# Substitutions in a Minibinder Against RimM

The target was the 16S rRNA processing protein RimM from Cyanophyceae.

Target sequence: MKLNIKRNVTIKAIVTARLKDEMMAQLQSFLSQADRQLEQLDFQGKRAIAEIERTSLKPLGPEAKSQIDNVRLQVNEQKNQLLQQKNQFLQQLSQVTAWEMDQEVVQGQVESYFDVQPGDNLVAKMNVEILLEDGIVKEIRGEE

Starting binder sequence: MLKMMAKMLINMAVEQEIAKFPTPENAEFLTKLGMEYARRIDNSPEEDLEDIKFELLDDLQAFQQSQ

Co-folded model of the target and the binder:
């Protein structure tokens, strides 16, 4: 009697010069995008505050001060989100920079169905890995 | 190559989050979340991959705040 059940299959990649270079370039592109968004956010916030000041009676009253405080709070919250994203990309870039040629790194996992029956080595069937080199399957490890 | 790299970045982010909050329940939830996003990447055009990555980062931030 066979039972068909799910397992997670690990996908690994061999670190090639191509993979490492392309990962670093992609992460550097994400970092540049985050920096541009931070600059745009700062610029938009300063302009919004300057407009409130320009169109308000002097000295500024409580309503104008509250509008400026709201702009600063919104800018600060969005800035913190972008800084958290930037920090994530920096951590990933640090890990990728440390990769050595021919090292194996985990790409992720995929679900797979497989049959199990009395006599099977369940540990071997539950521990299947697919090794890629530049997207091409080089090896499948474990009992398929 | 772009989809493979996107999936690797997702996996790196998920594993970092599991390391921060290492209960079996969290590992199961975060692993499934990563696999859902990997499937989305496979089923999406390459021009959407940046947006998908940022959506994952938002989900991980919401998860972190729920801890």
């Amino acid at each position: 009697m066979k039972l068909n059940i799910k397992r997670n299959v690990t996908i690994k990649a061999i670190v090639t010069a191509r993979l490492k270079d392309e990962m670093m370039a992609q992460l550097q592109s994400f970092l540049s995008q985050a920096d541009r968004q931070l600059e745009q956010l700062d610029f938009q916030g300063k302009r919004a505050i300057a407009e409130i000041e320009r169109t308000s009676l002097k000295p500024l009253g409580p309503e104008a001060k509250s509008q400026i405080d709201n702009v600063r709070l919104q800018v600060n919250e969005q800035k913190n989100q972008l800084l958290q994203q930037k920090n994530q990309f920096l951590q990933q870039l640090s890990q990728v920079t440390a990769w050595e040629m021919d090292q194996e790194v985990v790409q992720g996992q995929v679900e797979s169905y497989f049959d199990v029956q009395p006599g099977d080595n369940l540990v071997a069937k539950m521990n299947v890995e697919i090794l890629l080199e530049d997207g091409i399957v080089k090896e499948i490890r474990g009992e398929e | 190559m772009l989809k493979m790299m996107a999936k690797m970045l997702i996996n790196m982010a998920v594993e970092q989050e599991i390391a921060k909050f290492p209960t079996p329940e969290n590992a199961e939830f975060l692993t499934k979340l990563g696999m859902e996003y990997a499937r989305r990447i496979d089923n999406s055009p390459e021009e959407d991959l940046e947006d998908i990555k940022f959506e994952l980062l938002d989900d991980l931030q919401a998860f972190q705040q729920s801890q």

All structures and binding effects described here were computed, not measured.

## Trial 1

M5Q replaced a methionine in the binder's first helix that lay against target E22 and M23. It was expected to weaken the complex and was dropped. Glutamine kept both contacts and hydrogen-bonded to target E22, but burying a polar amide beside target M23 may have cost more than that bond returned.

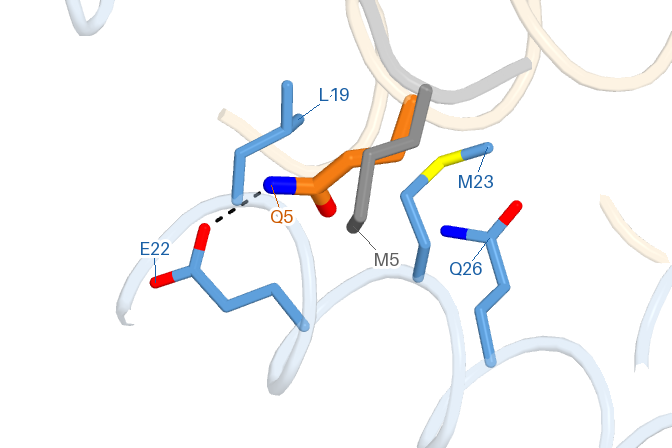
M5Q (old side chain gray, new orange) beside target L19, E22, M23 and Q26 (blue). Only one of the repeated predictions is pictured each time, with dashes for its possible hydrogen bonds; the text counts only contacts that most of the models share.

## Trial 2

L9V shortened a first-helix leucine that touched target M23, L27 and Q92. Predicted engagement fell far below that of the starting design, so leucine stayed. Valine met target M23, L27, F30 and F89 but lost target Q92, including a backbone hydrogen bond. Its short, β-branched shape probably fitted this largely hydrophobic patch poorly.

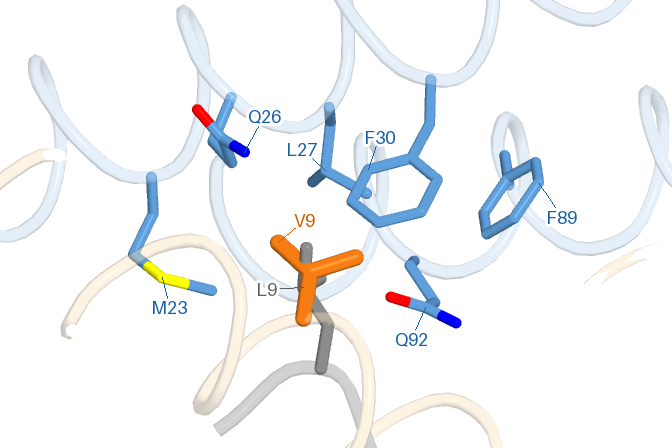
L9V among target M23, L27, F30, F89 and Q92.

## Trial 3

M35T changed a second-helix methionine resting on target N8, Q109 and E111. Its computed effect on binding was unfavorable, and methionine was retained. Threonine made no lasting contact, presumably because it was too short to reach these target strands.

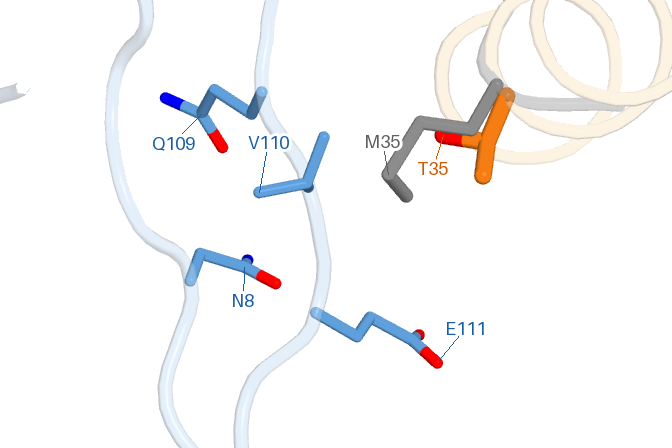
M35T with target N8, Q109, V110 and E111.

## Trial 4

L9F enlarged the leucine beside target M23, L27 and Q92. Predicted binding resembled that of the starting design, which remained the best so far. Phenylalanine touched target M23, Q26 and L27 and preserved the backbone hydrogen bond to target Q92, suggesting that the site had room for a ring.

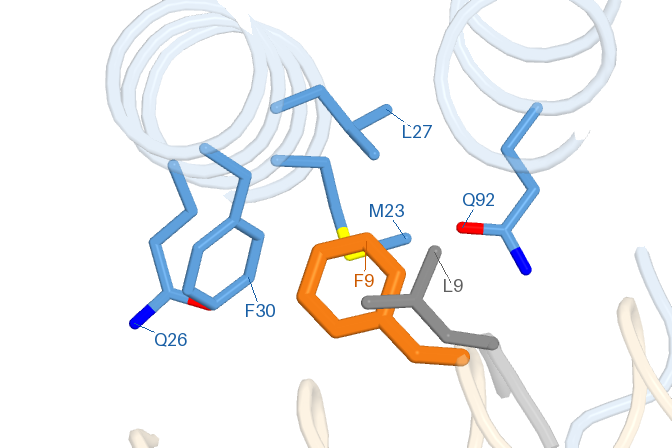
L9F among target M23, Q26, L27 and Q92.

## Trial 5

M1K altered the binder's first residue, in a loop against target R18, L19 and E22. The variant formed a far weaker modelled interaction and was discarded. Of those partners, lysine kept only R18, a like charge. Repulsion and lost hydrophobic packing were the likely causes.

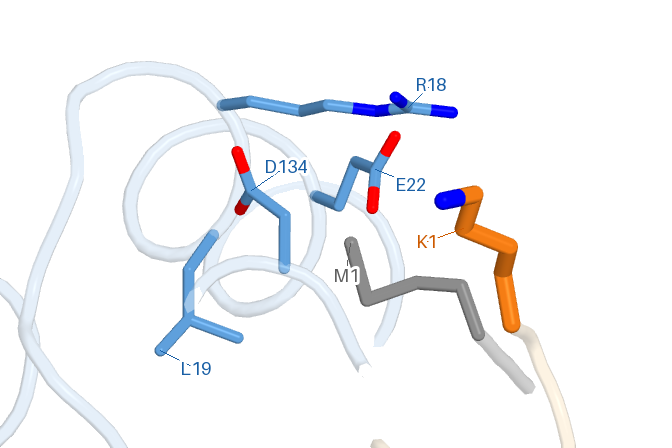
M1K near target R18, L19 and E22.

## Trial 6

M4E+M5V+T31R changed the first two helices. Binder M5 lay against target E22 and M23, M4 only grazed target L19, Q107, L132 and G135, and T31 grazed target Q109. The combination was expected to strengthen the complex and became the best design so far.

Binder E4 hydrogen-bonded to the backbone of target G135, V5 touched target E22, M23 and Q26, and R31 found no stable partner. Hydrogen bonds to target Q92 and Q84 disappeared. The new bond or valine's compact packing may have helped, but no substitution could be credited alone.

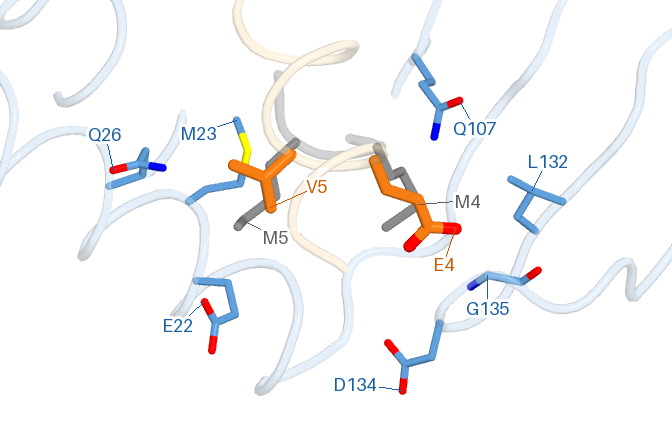
M4E and M5V with target E22, M23, Q26 and G135.

## Trial 7

N11A removed a first-helix amide that hydrogen-bonded to the backbone of target V106 and lay against target Q107 and G108. Predicted engagement was greatly reduced relative to the best design so far, and asparagine stayed. Alanine touched only target Q107, and binder M8 lost contact with target A13. The amide probably anchored the helix to the target strand.

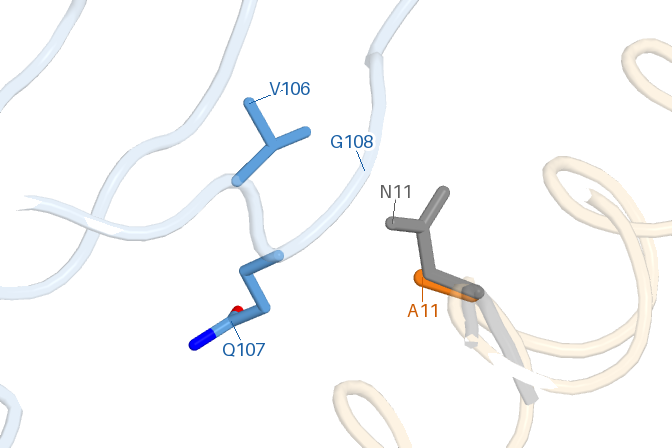
N11A beside target V106, Q107 and G108.

## Trial 8

E4L replaced the glutamate bonded to the backbone of target G135. Its computed effect on binding was negligible, and glutamate was kept. Leucine rested on target Q107, while binder Q16 gained a hydrogen bond to target Q92. The lost bond therefore seemed minor or replaceable.

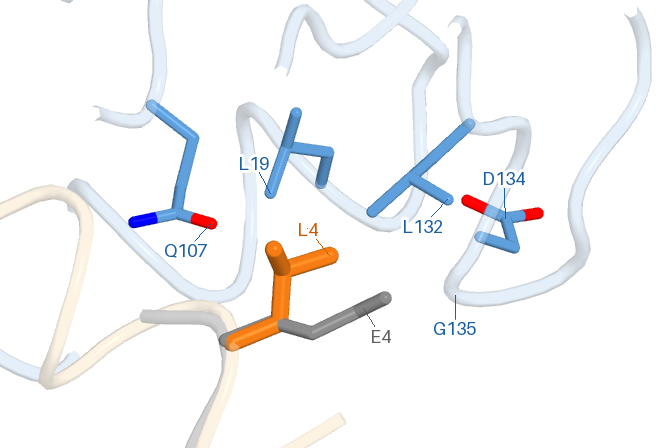
E4L near target L19, Q107 and G135.

## Trial 9

A13S added a hydroxyl to a first-helix alanine that just reached target Q92. Predicted binding surpassed that of the best design so far, and the substitution was carried forward. Serine hydrogen-bonded to target Q92, and binder Q16 gained bonds to target Q91 and Q92. The small hydroxyl may have organized a polar network among these glutamines.

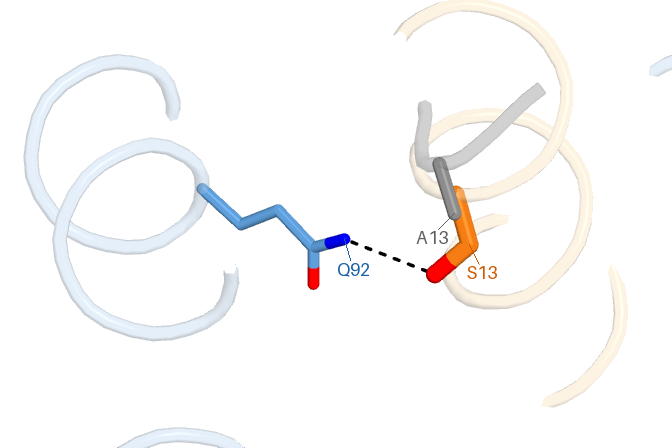
Binder A13S facing target Q92.

## Trial 10

L9D+R39L+K53Q altered all three helices. Binder L9 touched target M23, Q26 and L27, R39 skimmed target E111, and K53 leaned on target F30. The predicted interaction was far weaker, and the variant was discarded. It could not be placed reliably on the target, so its contacts were unknown. A charge in the hydrophobic site of binder L9 was a plausible cause, though not tested alone.

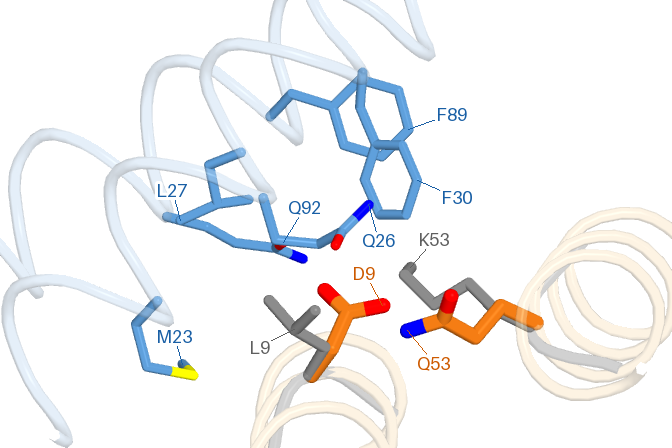
L9D and K53Q near target M23, L27, F30 and F89, with the variant overlaid on the earlier design's pose.

## Trial 11

K53F replaced the third-helix lysine lying against target F30. It was expected to strengthen the complex and joined the best design so far. Phenylalanine contacted both F30 and F89 of the target, and binder E4 gained contact with target L19. An aromatic ring probably suited this pair of phenylalanines better than a flexible, charged chain.

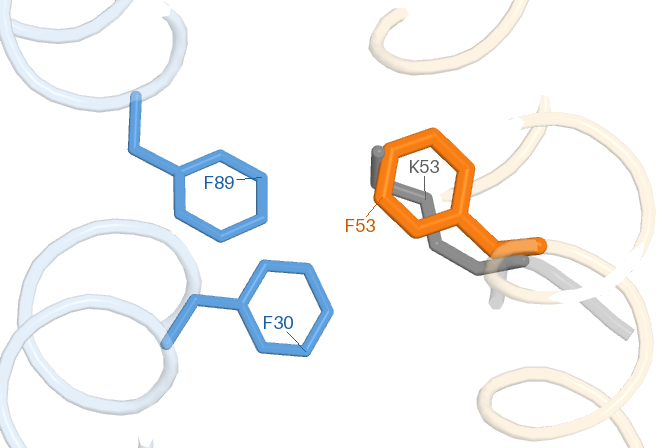
K53F beside target F30 and F89.

## Trial 12

L2V+L9K+Q64R changed a loop leucine touching target E22, the leucine against target M23 and L27, and a third-helix glutamine hydrogen-bonded to target Q84. Modelled engagement was reduced, and none was kept.

Binder V2 and R64 made little contact, while K9 left target L27, touched target M23 and F30, and hydrogen-bonded to target Q26. Charge at position 9 was again suspect, although the other losses could have contributed.

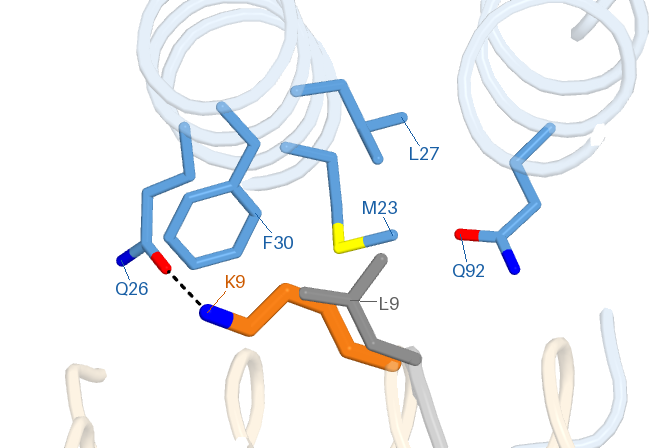
L9K among target M23, Q26, L27 and F30.

## Trial 13

E50S shortened a third-helix glutamate that hydrogen-bonded to target Q26 and touched target F30. Its predicted effect on binding was essentially null, so glutamate stayed. Serine only brushed target F30, suggesting that the original contacts contributed little.

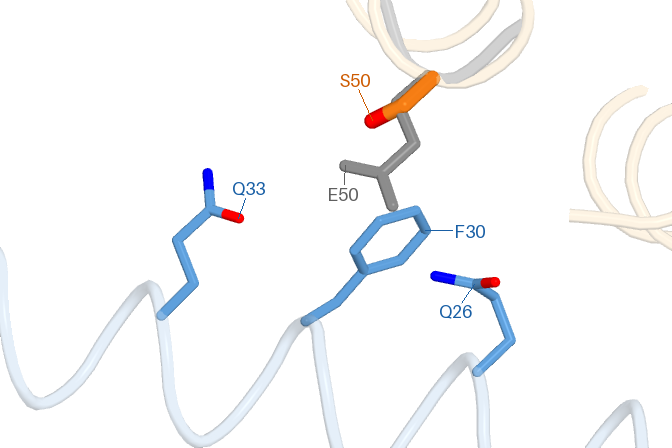
E50S near target Q26, F30 and Q33.

## Trial 14

L2S+K20Q+D58E changed a loop residue against target E22, a first-helix residue grazing target Q84 and Q88, and a third-helix residue with no regular partner. Computed binding resembled that of the best design so far, which was retained. Serine scarcely reached target E22, the other two made no lasting contact, and binder M1 gained target F30. The substituted positions appeared peripheral.

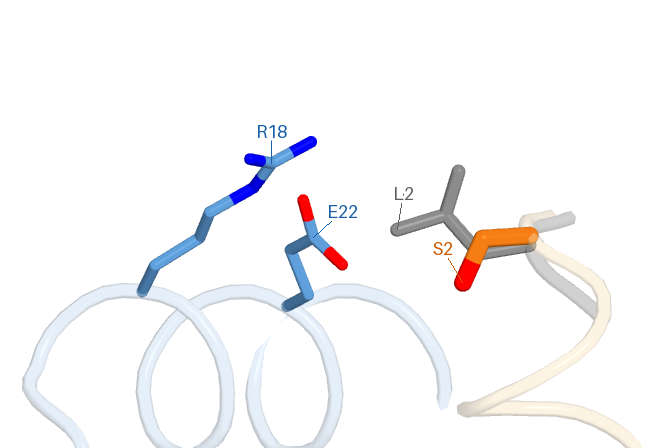
L2S near target R18 and E22.

## Trial 15

F54M removed a third-helix ring that contacted target F30 and F89. The modelled interaction roughly matched that of the best design so far, and phenylalanine stayed. Methionine kept only target F30, while binder L57 gained target Q85. A flexible hydrophobic chain apparently sufficed here.

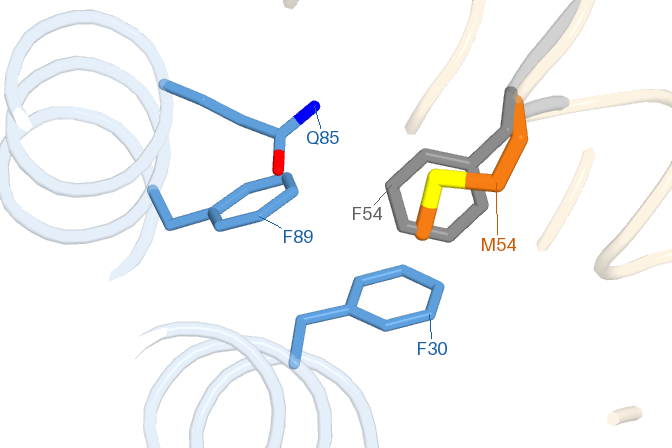
F54M with target F30, Q85 and F89.

## Trial 16

M8F enlarged a first-helix methionine nestled among target M23, W99, V105 and Q107. It was expected to leave the complex about as stable and was not adopted. Phenylalanine also reached target A13, L19 and V106, but binder N11 lost its hydrogen bond to the backbone of target V106. The gain and loss may have cancelled.

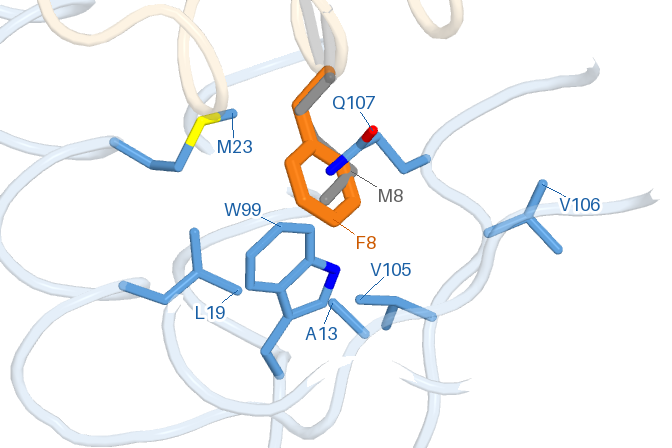
M8F among target A13, L19, M23, W99, V105, V106 and Q107.

## Trial 17

R31T restored the original second-helix threonine in place of an arginine that skimmed target Q109. Its predicted effect on binding was neutral, and arginine remained. Threonine made the same marginal contact, suggesting that the gain in trial 6 came from M4E, M5V or both.

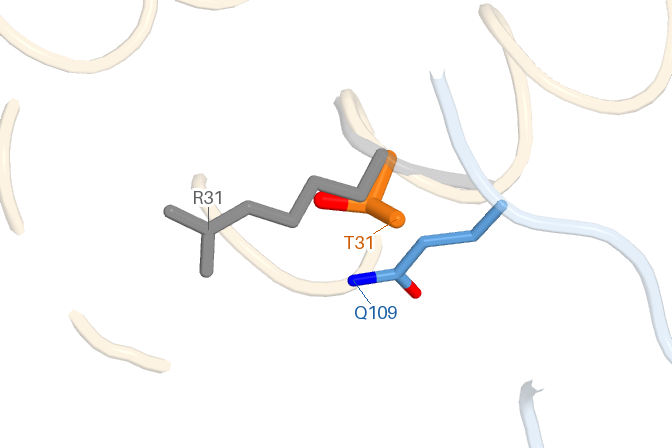
R31T beside target Q109.

## The final design

The best design overall carried M4E+M5V+A13S+T31R+K53F. Its interface was modelled with confidence, and it was predicted to bind far better than the starting design.

Final binder sequence: MLKEVAKMLINMSVEQEIAKFPTPENAEFLRKLGMEYARRIDNSPEEDLEDIFFELLDDLQAFQQSQ

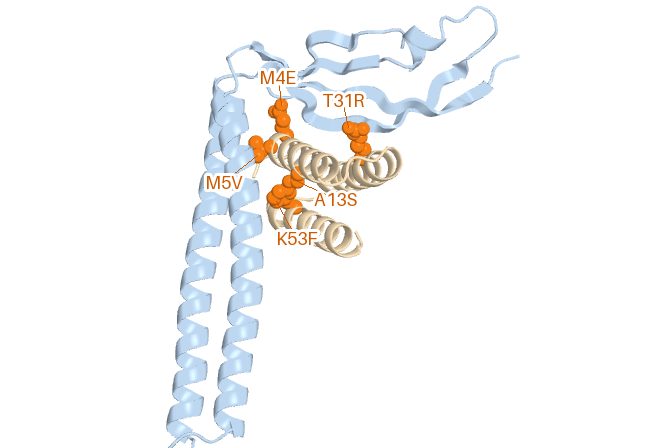
The final complex, with the target pale blue, the binder pale orange and side chains differing from the start as orange spheres.

## What the predictions favored

Along the binder's first helix, the predictions favored hydrophobic side chains around target M23: methionine or phenylalanine at position 8, leucine or phenylalanine at 9, and a nonpolar residue such as valine at 5. They also favored well-placed polar groups, with asparagine at 11 bonding to the backbone of target V106 and serine at 13 bonding to target Q92.

On the other helices, they favored a long methionine at 35 to reach the target strands and phenylalanine at 53 against target F30 and F89. Binder positions 4, 31, 50 and 54 tolerated the alternatives tried.

The predictions argued against lysine at position 1 near target R18, glutamine at 5, shorter side chains at 9, 11 or 35, and probably charge at 9. Extra contacts alone did not ensure stronger predicted binding.